Editing a nanobody against ribonuclease VapC

The starting design is a nanobody modelled with all three CDR loops against the bacterial ribonuclease VapC.

Target: MKYMLDTNILIYLLKHRPPSVAQRINALPIEDQLCMSFITYAELLKGAERSTRKNAVQQQLNQLTQQVPVLYPIDARICQHYAEQFTRLKLAGTPIGANDLWIACHALAENATLVTHNIREFERVQELSVITWVE

Starting design: EVQLVESGGGLVQTGGSLRLSCTASGSISSLWRVGWYRQVPGTQYELVAGIDFLGITKYEDSVKGRFTISRDNAKNTLYLQMNSLKPEDTGMYYCAGKNYAEPGQSWGQGTQVTVSS

Here is the predicted structure of the unmutated complex.
Amino acid sequence: MKYMLDTNILIYLLKHRPPSVAQRINALPIEDQLCMSFITYAELLKGAERSTRKNAVQQQLNQLTQQVPVLYPIDARICQHYAEQFTRLKLAGTPIGANDLWIACHALAENATLVTHNIREFERVQELSVITWVE
Amino acid sequence: EVQLVESGGGLVQTGGSLRLSCTASGSISSLWRVGWYRQVPGTQYELVAGIDFLGITKYEDSVKGRFTISRDNAKNTLYLQMNSLKPEDTGMYYCAGKNYAEPGQSWGQGTQVTVSS
Repeated sequence: MKYMLDTNILIYLLKHRPPSVAQRINALPIEDQLCMSFITYAELLKGAERSTRKNAVQQQLNQLTQQVPVLYPIDARICQHYAEQFTRLKLAGTPIGANDLWIACHALAENATLVTHNIREFERVQELSVITWVE
Repeated sequence: EVQLVESGGGLVQTGGSLRLSCTASGSISSLWRVGWYRQVPGTQYELVAGIDFLGITKYEDSVKGRFTISRDNAKNTLYLQMNSLKPEDTGMYYCAGKNYAEPGQSWGQGTQVTVSS
């Protein structure tokens, strides 16, 4: 299984609260993989820019990306998913946040399960496998 | 791909001590969990001691209180301090680590520990 972790899940991991995120990762089979979208990485870097402890947060993020690689799109599949999902959600009158939609479409392009605490928002994305590791 | 190289094995008398070292060719801090395994004859590899990226340790019951795992990220090295060694501790000890960027686990080639009675 490939798991894409969203911004809030990674923040929970970095803060060690709740402990269930780290516990779930420790229990994963050795075949499994972790990643994050480049959109998620941008959100984490934006948070670091606003921190009074910018250098410390950046060092923490550098260590995090060694363990949870940042994925960048290599083809148009993320764009194709975005066009389809955006149009369907707009016509249904149920849009989701712009960054969240890009993250969801990146998970679709990577055939990854999205790990998030915001199940209700992401379950609106068609064909997306969504779970939470927060109890 | 992280390459792991073990050292510190050898022959020791019952009640003695050894310190195993495992040096990584890449950053050992890139491994989510890293540990020492030994092969029980006729079975699969069993975890002897492990440490995850949070520093949480896990030990096989038969080595608790005698073995201590530690990690020095600055030296890219994992250690296993083995005290009060017993003949049943004899075996090939392997360092292995998991990086969730790739499927599977990285393994060293092993170091022999022999405990004489």

In CDR1 and CDR2, W32 and F53 lean on the target's helices, while R33 and D52 hydrogen-bond to target N26. In CDR3, Y100 nestles among target I25, L28 and L34, and K98 bonds to the backbone of target I30 and D32.

Nothing here is measured; every structure and outcome is computed. Numbering runs sequentially along each chain, and residues belong to the nanobody unless marked as the target's. Each mutant is made from, and compared with, the parent sequence, meaning the best design so far.

1. Is K98P/G104I likely to harm binding? Prediction: Yes, severely. The mutant has no reliable pose. Proline cannot donate K98's hydrogen bonds to target I30 and D32, and isoleucine may crowd the spot where G104 pairs with the backbone of target I30. Either edit could be responsible.

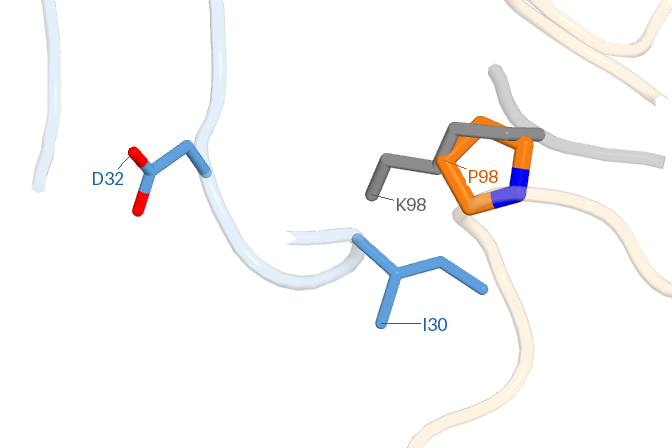
K98P beside target I30 and D32, with the old side chain gray, the new one orange and target residues blue. Here and below, any dashes link polar atoms that lie close in one sampled model; a bond that most other predictions lack is treated as absent in the text.

2. Is K98M/P103L worse at binding than the parent sequence? Prediction: Yes, far worse. Again no dependable pose emerges. Methionine has roughly lysine's reach but no charged tip to offer backbone carbonyls, while leucine replaces a rigid ring that rests on target E31 and Q33.

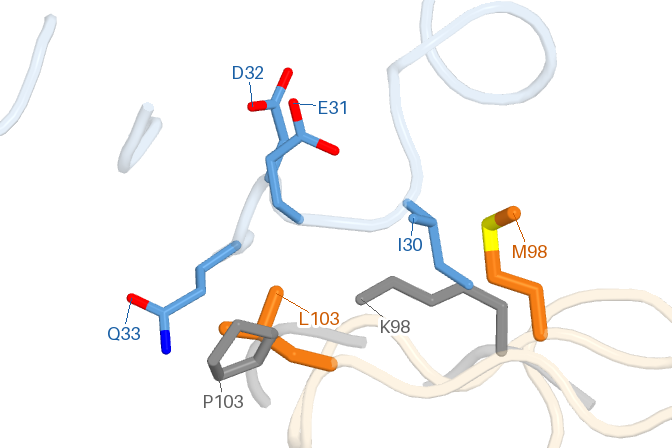
K98M/P103L near target I30, E31, D32 and Q33.

3. Does I56H/Y100F/E102I compromise recognition of the target? Prediction: No, recognition improves, and this becomes the parent sequence. F100 gives up tyrosine's hydrogen bonds to the backbone of target I25 and L28 but keeps the packing, suggesting that this hydrophobic patch mainly needs the ring. R33 gains a bond to target L28. Positions 56 and 102 make little contact before or after, though their share cannot be excluded.

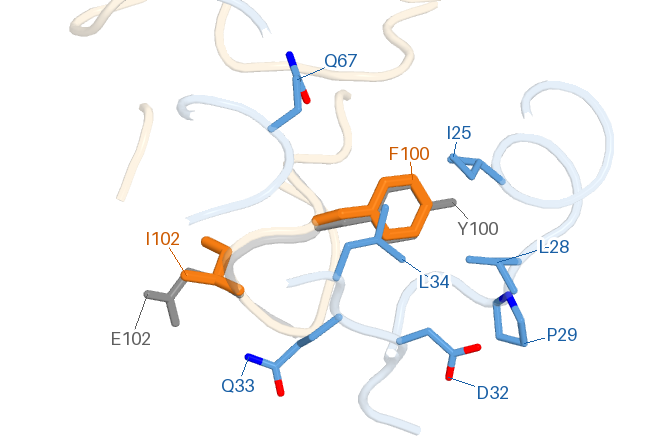
Y100F/E102I among target I25, L28, D32, Q33 and L34.

4. What happens to binding if we go with S27D/D52L? Prediction: It gets weaker. L52 still lies against target N26 but cannot hydrogen-bond to its amide as aspartate does, and W32 loses touch with target L13. Position 27 only grazes target Q66 either way, so D52L seems the likelier cause.

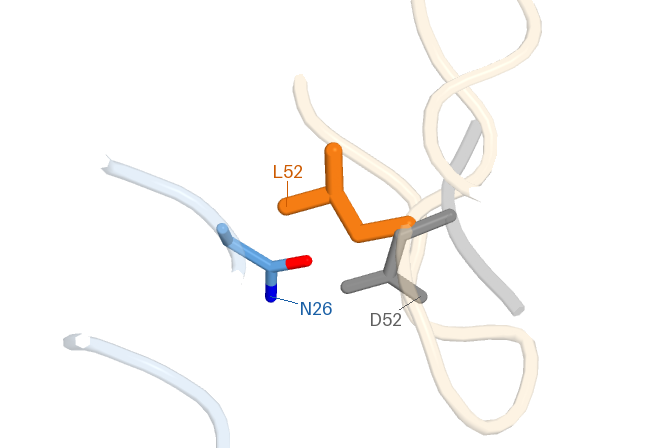
D52L next to target N26.

5. Is R33H/F100Y likely to be harmful to binding? Prediction: Yes, likely harmful. The shorter H33 touches target N26 but loses arginine's bonds to the backbone of target N26 and L28. Y100 recovers its hydroxyl bonds, yet the mutant falls behind, so those bonds are no guarantee of improvement.

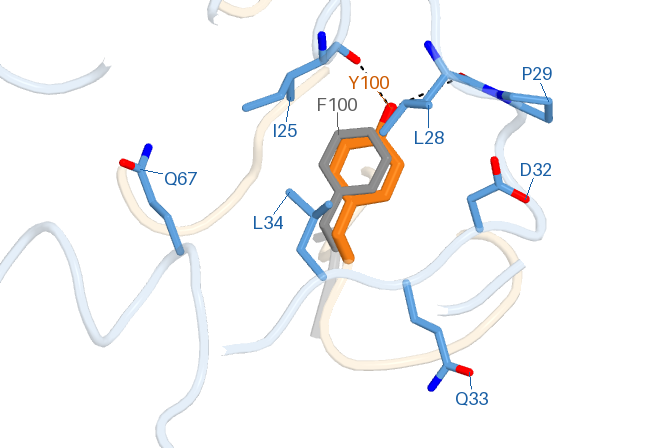
F100Y among target I25, L28, D32, Q33 and L34.

6. Does S29D/L31Y bind worse than the parent sequence? Prediction: No, it is about equivalent, and the parent sequence stays. Position 29 keeps its backbone bond to target Q67, and position 31, previously just brushing that residue, adds another. Such bonds need no particular side chain, and losing R33's bond to target L28 may offset the gain.

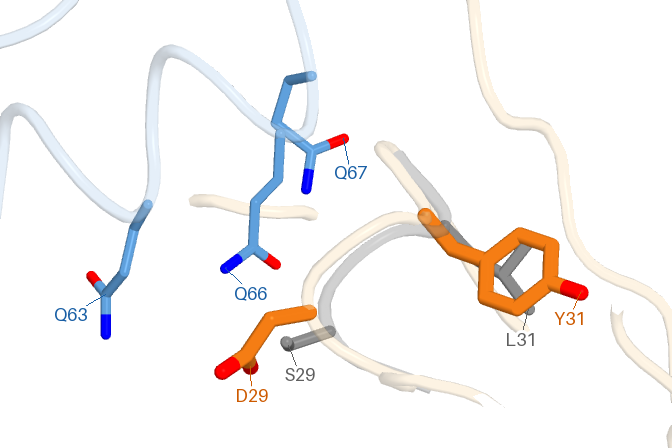
S29D/L31Y alongside target Q63, Q66 and Q67.

7. Does S30D/R33F compromise recognition? Prediction: Yes, badly. No trustworthy pose remains to inspect. Phenylalanine cannot reproduce R33's bonds to target N26 and L28, and aspartate introduces charge where the S30 backbone meets target Q67. The two effects cannot be separated.

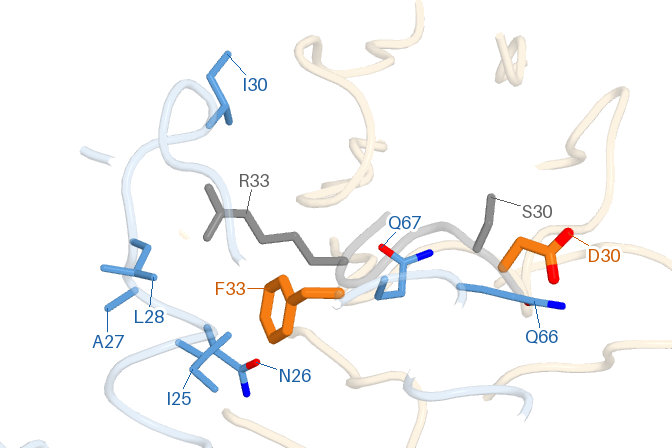
S30D/R33F near target N26, L28 and Q67.

8. What happens to binding with F53M/P103G? Prediction: It weakens. Flexible M53 exchanges the ring's contact with target Q63 for target L13 and L64, while G103 only skims target E31 and Q33, where proline sits snugly. R33 and D52 also lose hydrogen bonds, so the disturbance appears to spread.

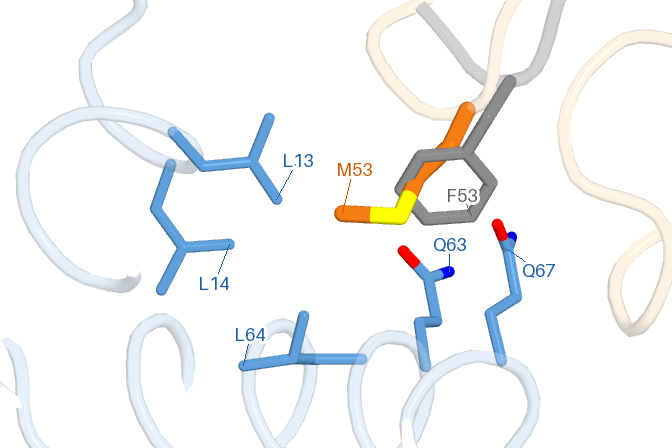
F53M among target L13, Q63, L64 and Q67.

9. Is L54S/N99L likely to hurt binding? Prediction: Yes, greatly. The mutant cannot be placed with confidence. Small, polar serine probably forfeits L54's packing against target H16. N99 hardly reaches target Q66, so its contacts say little about what leucine does there.

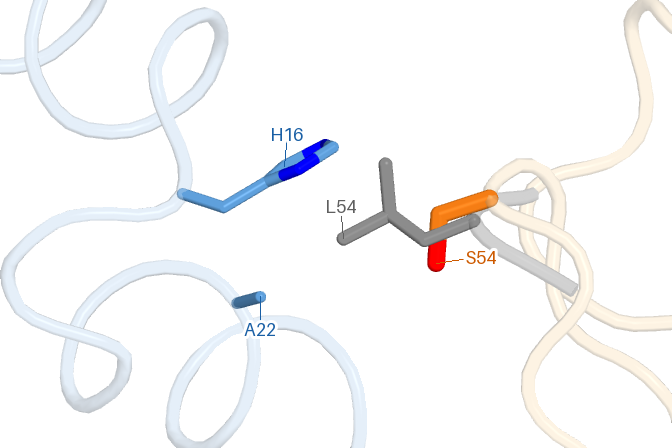
L54S laid onto the parent sequence's pose, near target H16 and A22.

10. Is W32G/F53W a worse binder than the parent sequence? Prediction: No, it is better, and both edits carry forward. Glycine surrenders W32's packing on target L13, I25 and Q67 and its bond to target N26, bonding instead through its backbone to target Q67. W53 now covers those three packing partners, whereas F53 meets target Q63 and Q67. One tryptophan seems to take over the other's job.

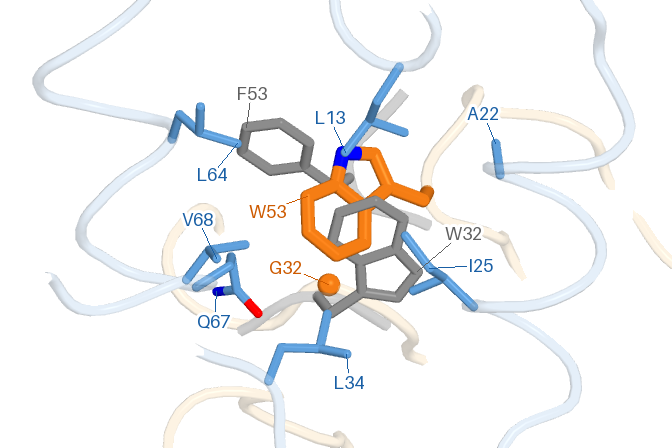
W32G/F53W facing target L13, I25 and Q67.

11. Does R33W/K98R compromise recognition? Prediction: No, recognition improves greatly, giving a new parent sequence. R98 bonds to the backbone of target L28, P29 and D32, where lysine reaches target I30 and D32. Arginine's broad, charged tip plausibly suits this spread of carbonyls. W33 drops R33's hydrogen bonds but stays against target N26, and N99 gains a bond to target Q66. The credit belongs to the pair.

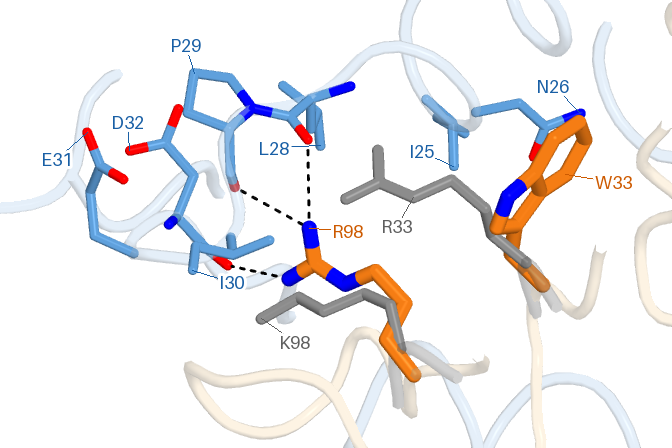
R33W/K98R beside target N26, L28, P29, I30 and D32.

12. What happens to binding if we choose H56T/A101Q? Prediction: It gets weaker. In the parent sequence, H56 now rests on target H16 and A22; threonine adds a hydrogen bond to the former but leaves the latter. Q101 keeps alanine's contact with target P69 but loses its backbone pairing with target Q67. Either loss may matter.

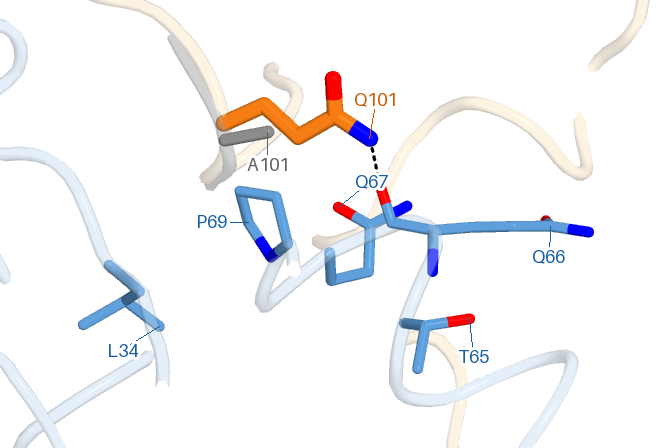
A101Q near target L34, Q67 and P69.

13. Is R98K/F100Y likely to harm binding? Prediction: Yes, severely. Lysine bonds to the backbone of target N26 and L28 but lets go of target P29, I30 and D32. Y100 adds a bond to target I25, while neighbouring N99 and A101 lose bonds to target Q66 and Q67, suggesting that CDR3 sits less well.

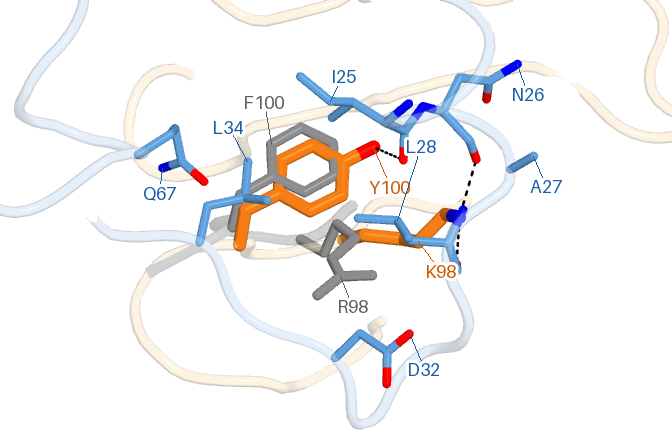
R98K/F100Y among target I25, N26, L28, D32 and L34.

14. Is S30I/R98Y worse at binding than the parent sequence? Prediction: Yes, far worse. No convincing pose is found. Tyrosine's lone hydroxyl is probably a poor substitute for arginine's grip on target L28, P29 and D32, although isoleucine could also disturb the S30 backbone bond to target Q67.

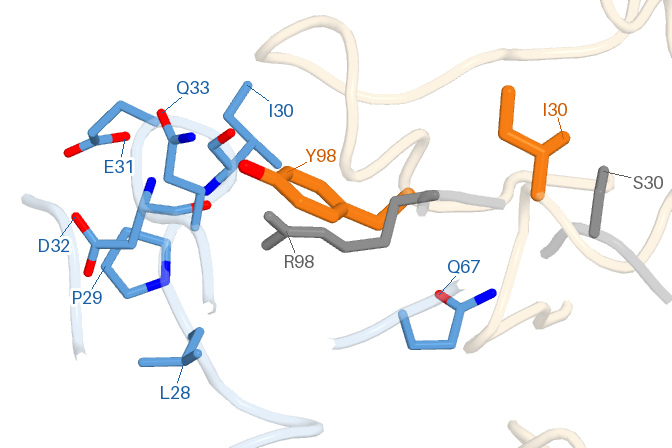
S30I/R98Y laid onto the parent sequence's pose, near target L28, P29, D32 and Q67.

15. Does G32W/H56T compromise recognition? Prediction: Yes, heavily. W32 gains broad contact, including target L13, I25 and N26, but W53 loses target L13, and W33 and D52 stop packing against target N26. T56 leaves target H16 and A22. The restored tryptophan seems to compete with its neighbours, though H56T may share the blame.

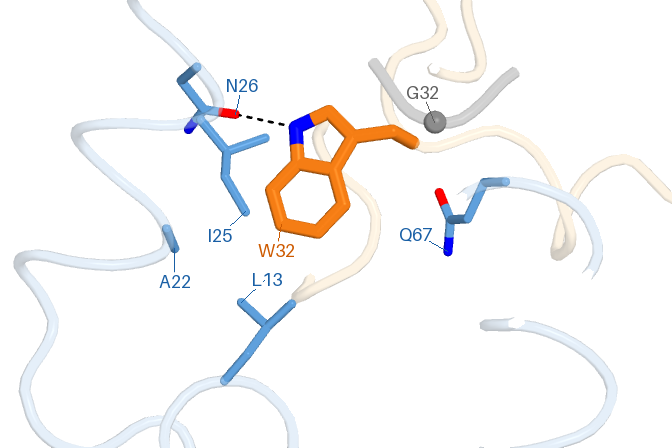
G32W against target L13, A22, I25, N26 and Q67.

16. What happens to binding with L54I/H56I/N99G? Prediction: It weakens. I54 keeps target L13 but loses target L14, I56 keeps target H16 but loses target A22, and G99 lacks the side chain that bonds to target Q66. Several small losses may add up.

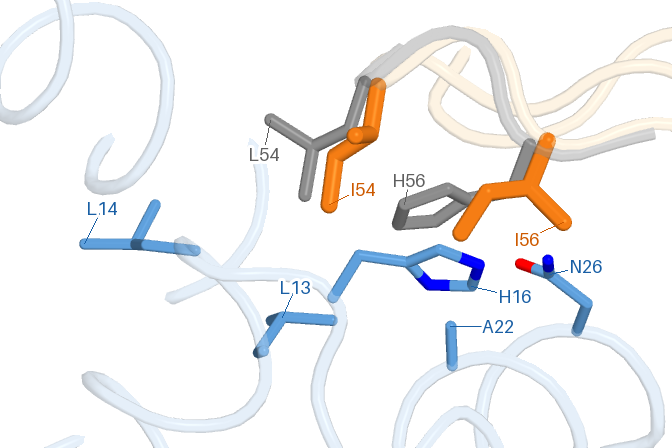
L54I/H56I beside target L13, L14, H16 and A22.

17. Is L54G/H56I/R98K likely to be harmful to binding? Prediction: Yes, very harmful. Glycine removes the packing against target L13 and L14, and I56 again misses target A22. K98 bonds to target I30 and D32 but not to target L28 or P29. Both CDR2 and CDR3 appear to loosen.

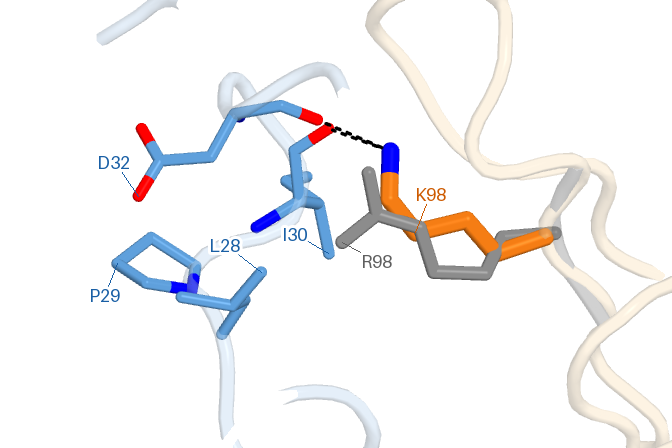
R98K near target L28, P29, I30 and D32.

The best design overall is mutant 11, which carries W32G/R33W/F53W/I56H/K98R/Y100F/E102I. It has a confidently modelled interface and is predicted to bind far better than the start.

Final design: EVQLVESGGGLVQTGGSLRLSCTASGSISSLGWVGWYRQVPGTQYELVAGIDWLGHTKYEDSVKGRFTISRDNAKNTLYLQMNSLKPEDTGMYYCAGRNFAIPGQSWGQGTQVTVSS

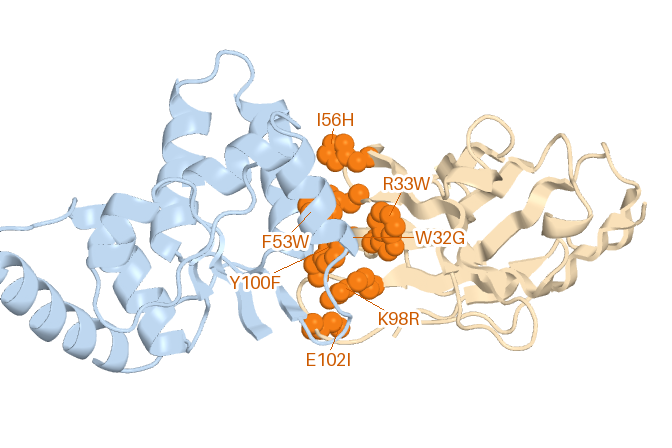
The final complex, with the target pale blue, the nanobody pale orange and side chains that differ from the start as orange spheres.

So what does this target want? No edit is tested alone, so each preference is an inference. In CDR3, the predictions favor a positively charged hydrogen-bond donor at 98, preferably arginine, facing the backbone of target L28 to D32. They favor phenylalanine at 100 against hydrophobic target I25 and L34, supported by N99, A101, P103 and G104.

Along the helices, they favor tryptophan at 53, with glycine leaving room at 32, leucine at 54 against target L13 and L14, and histidine at 56 spanning target H16 and A22. Target N26 is best served by a hydrogen-bonding D52 and by W33, though that tryptophan arrives only together with R98, and mutants with other rings at 33 fare worse.

The predictions discourage uncharged residues at 98, small ones at 54, a hydrophobic replacement for D52, and a return to tryptophan at 32 once W33 and W53 are in place.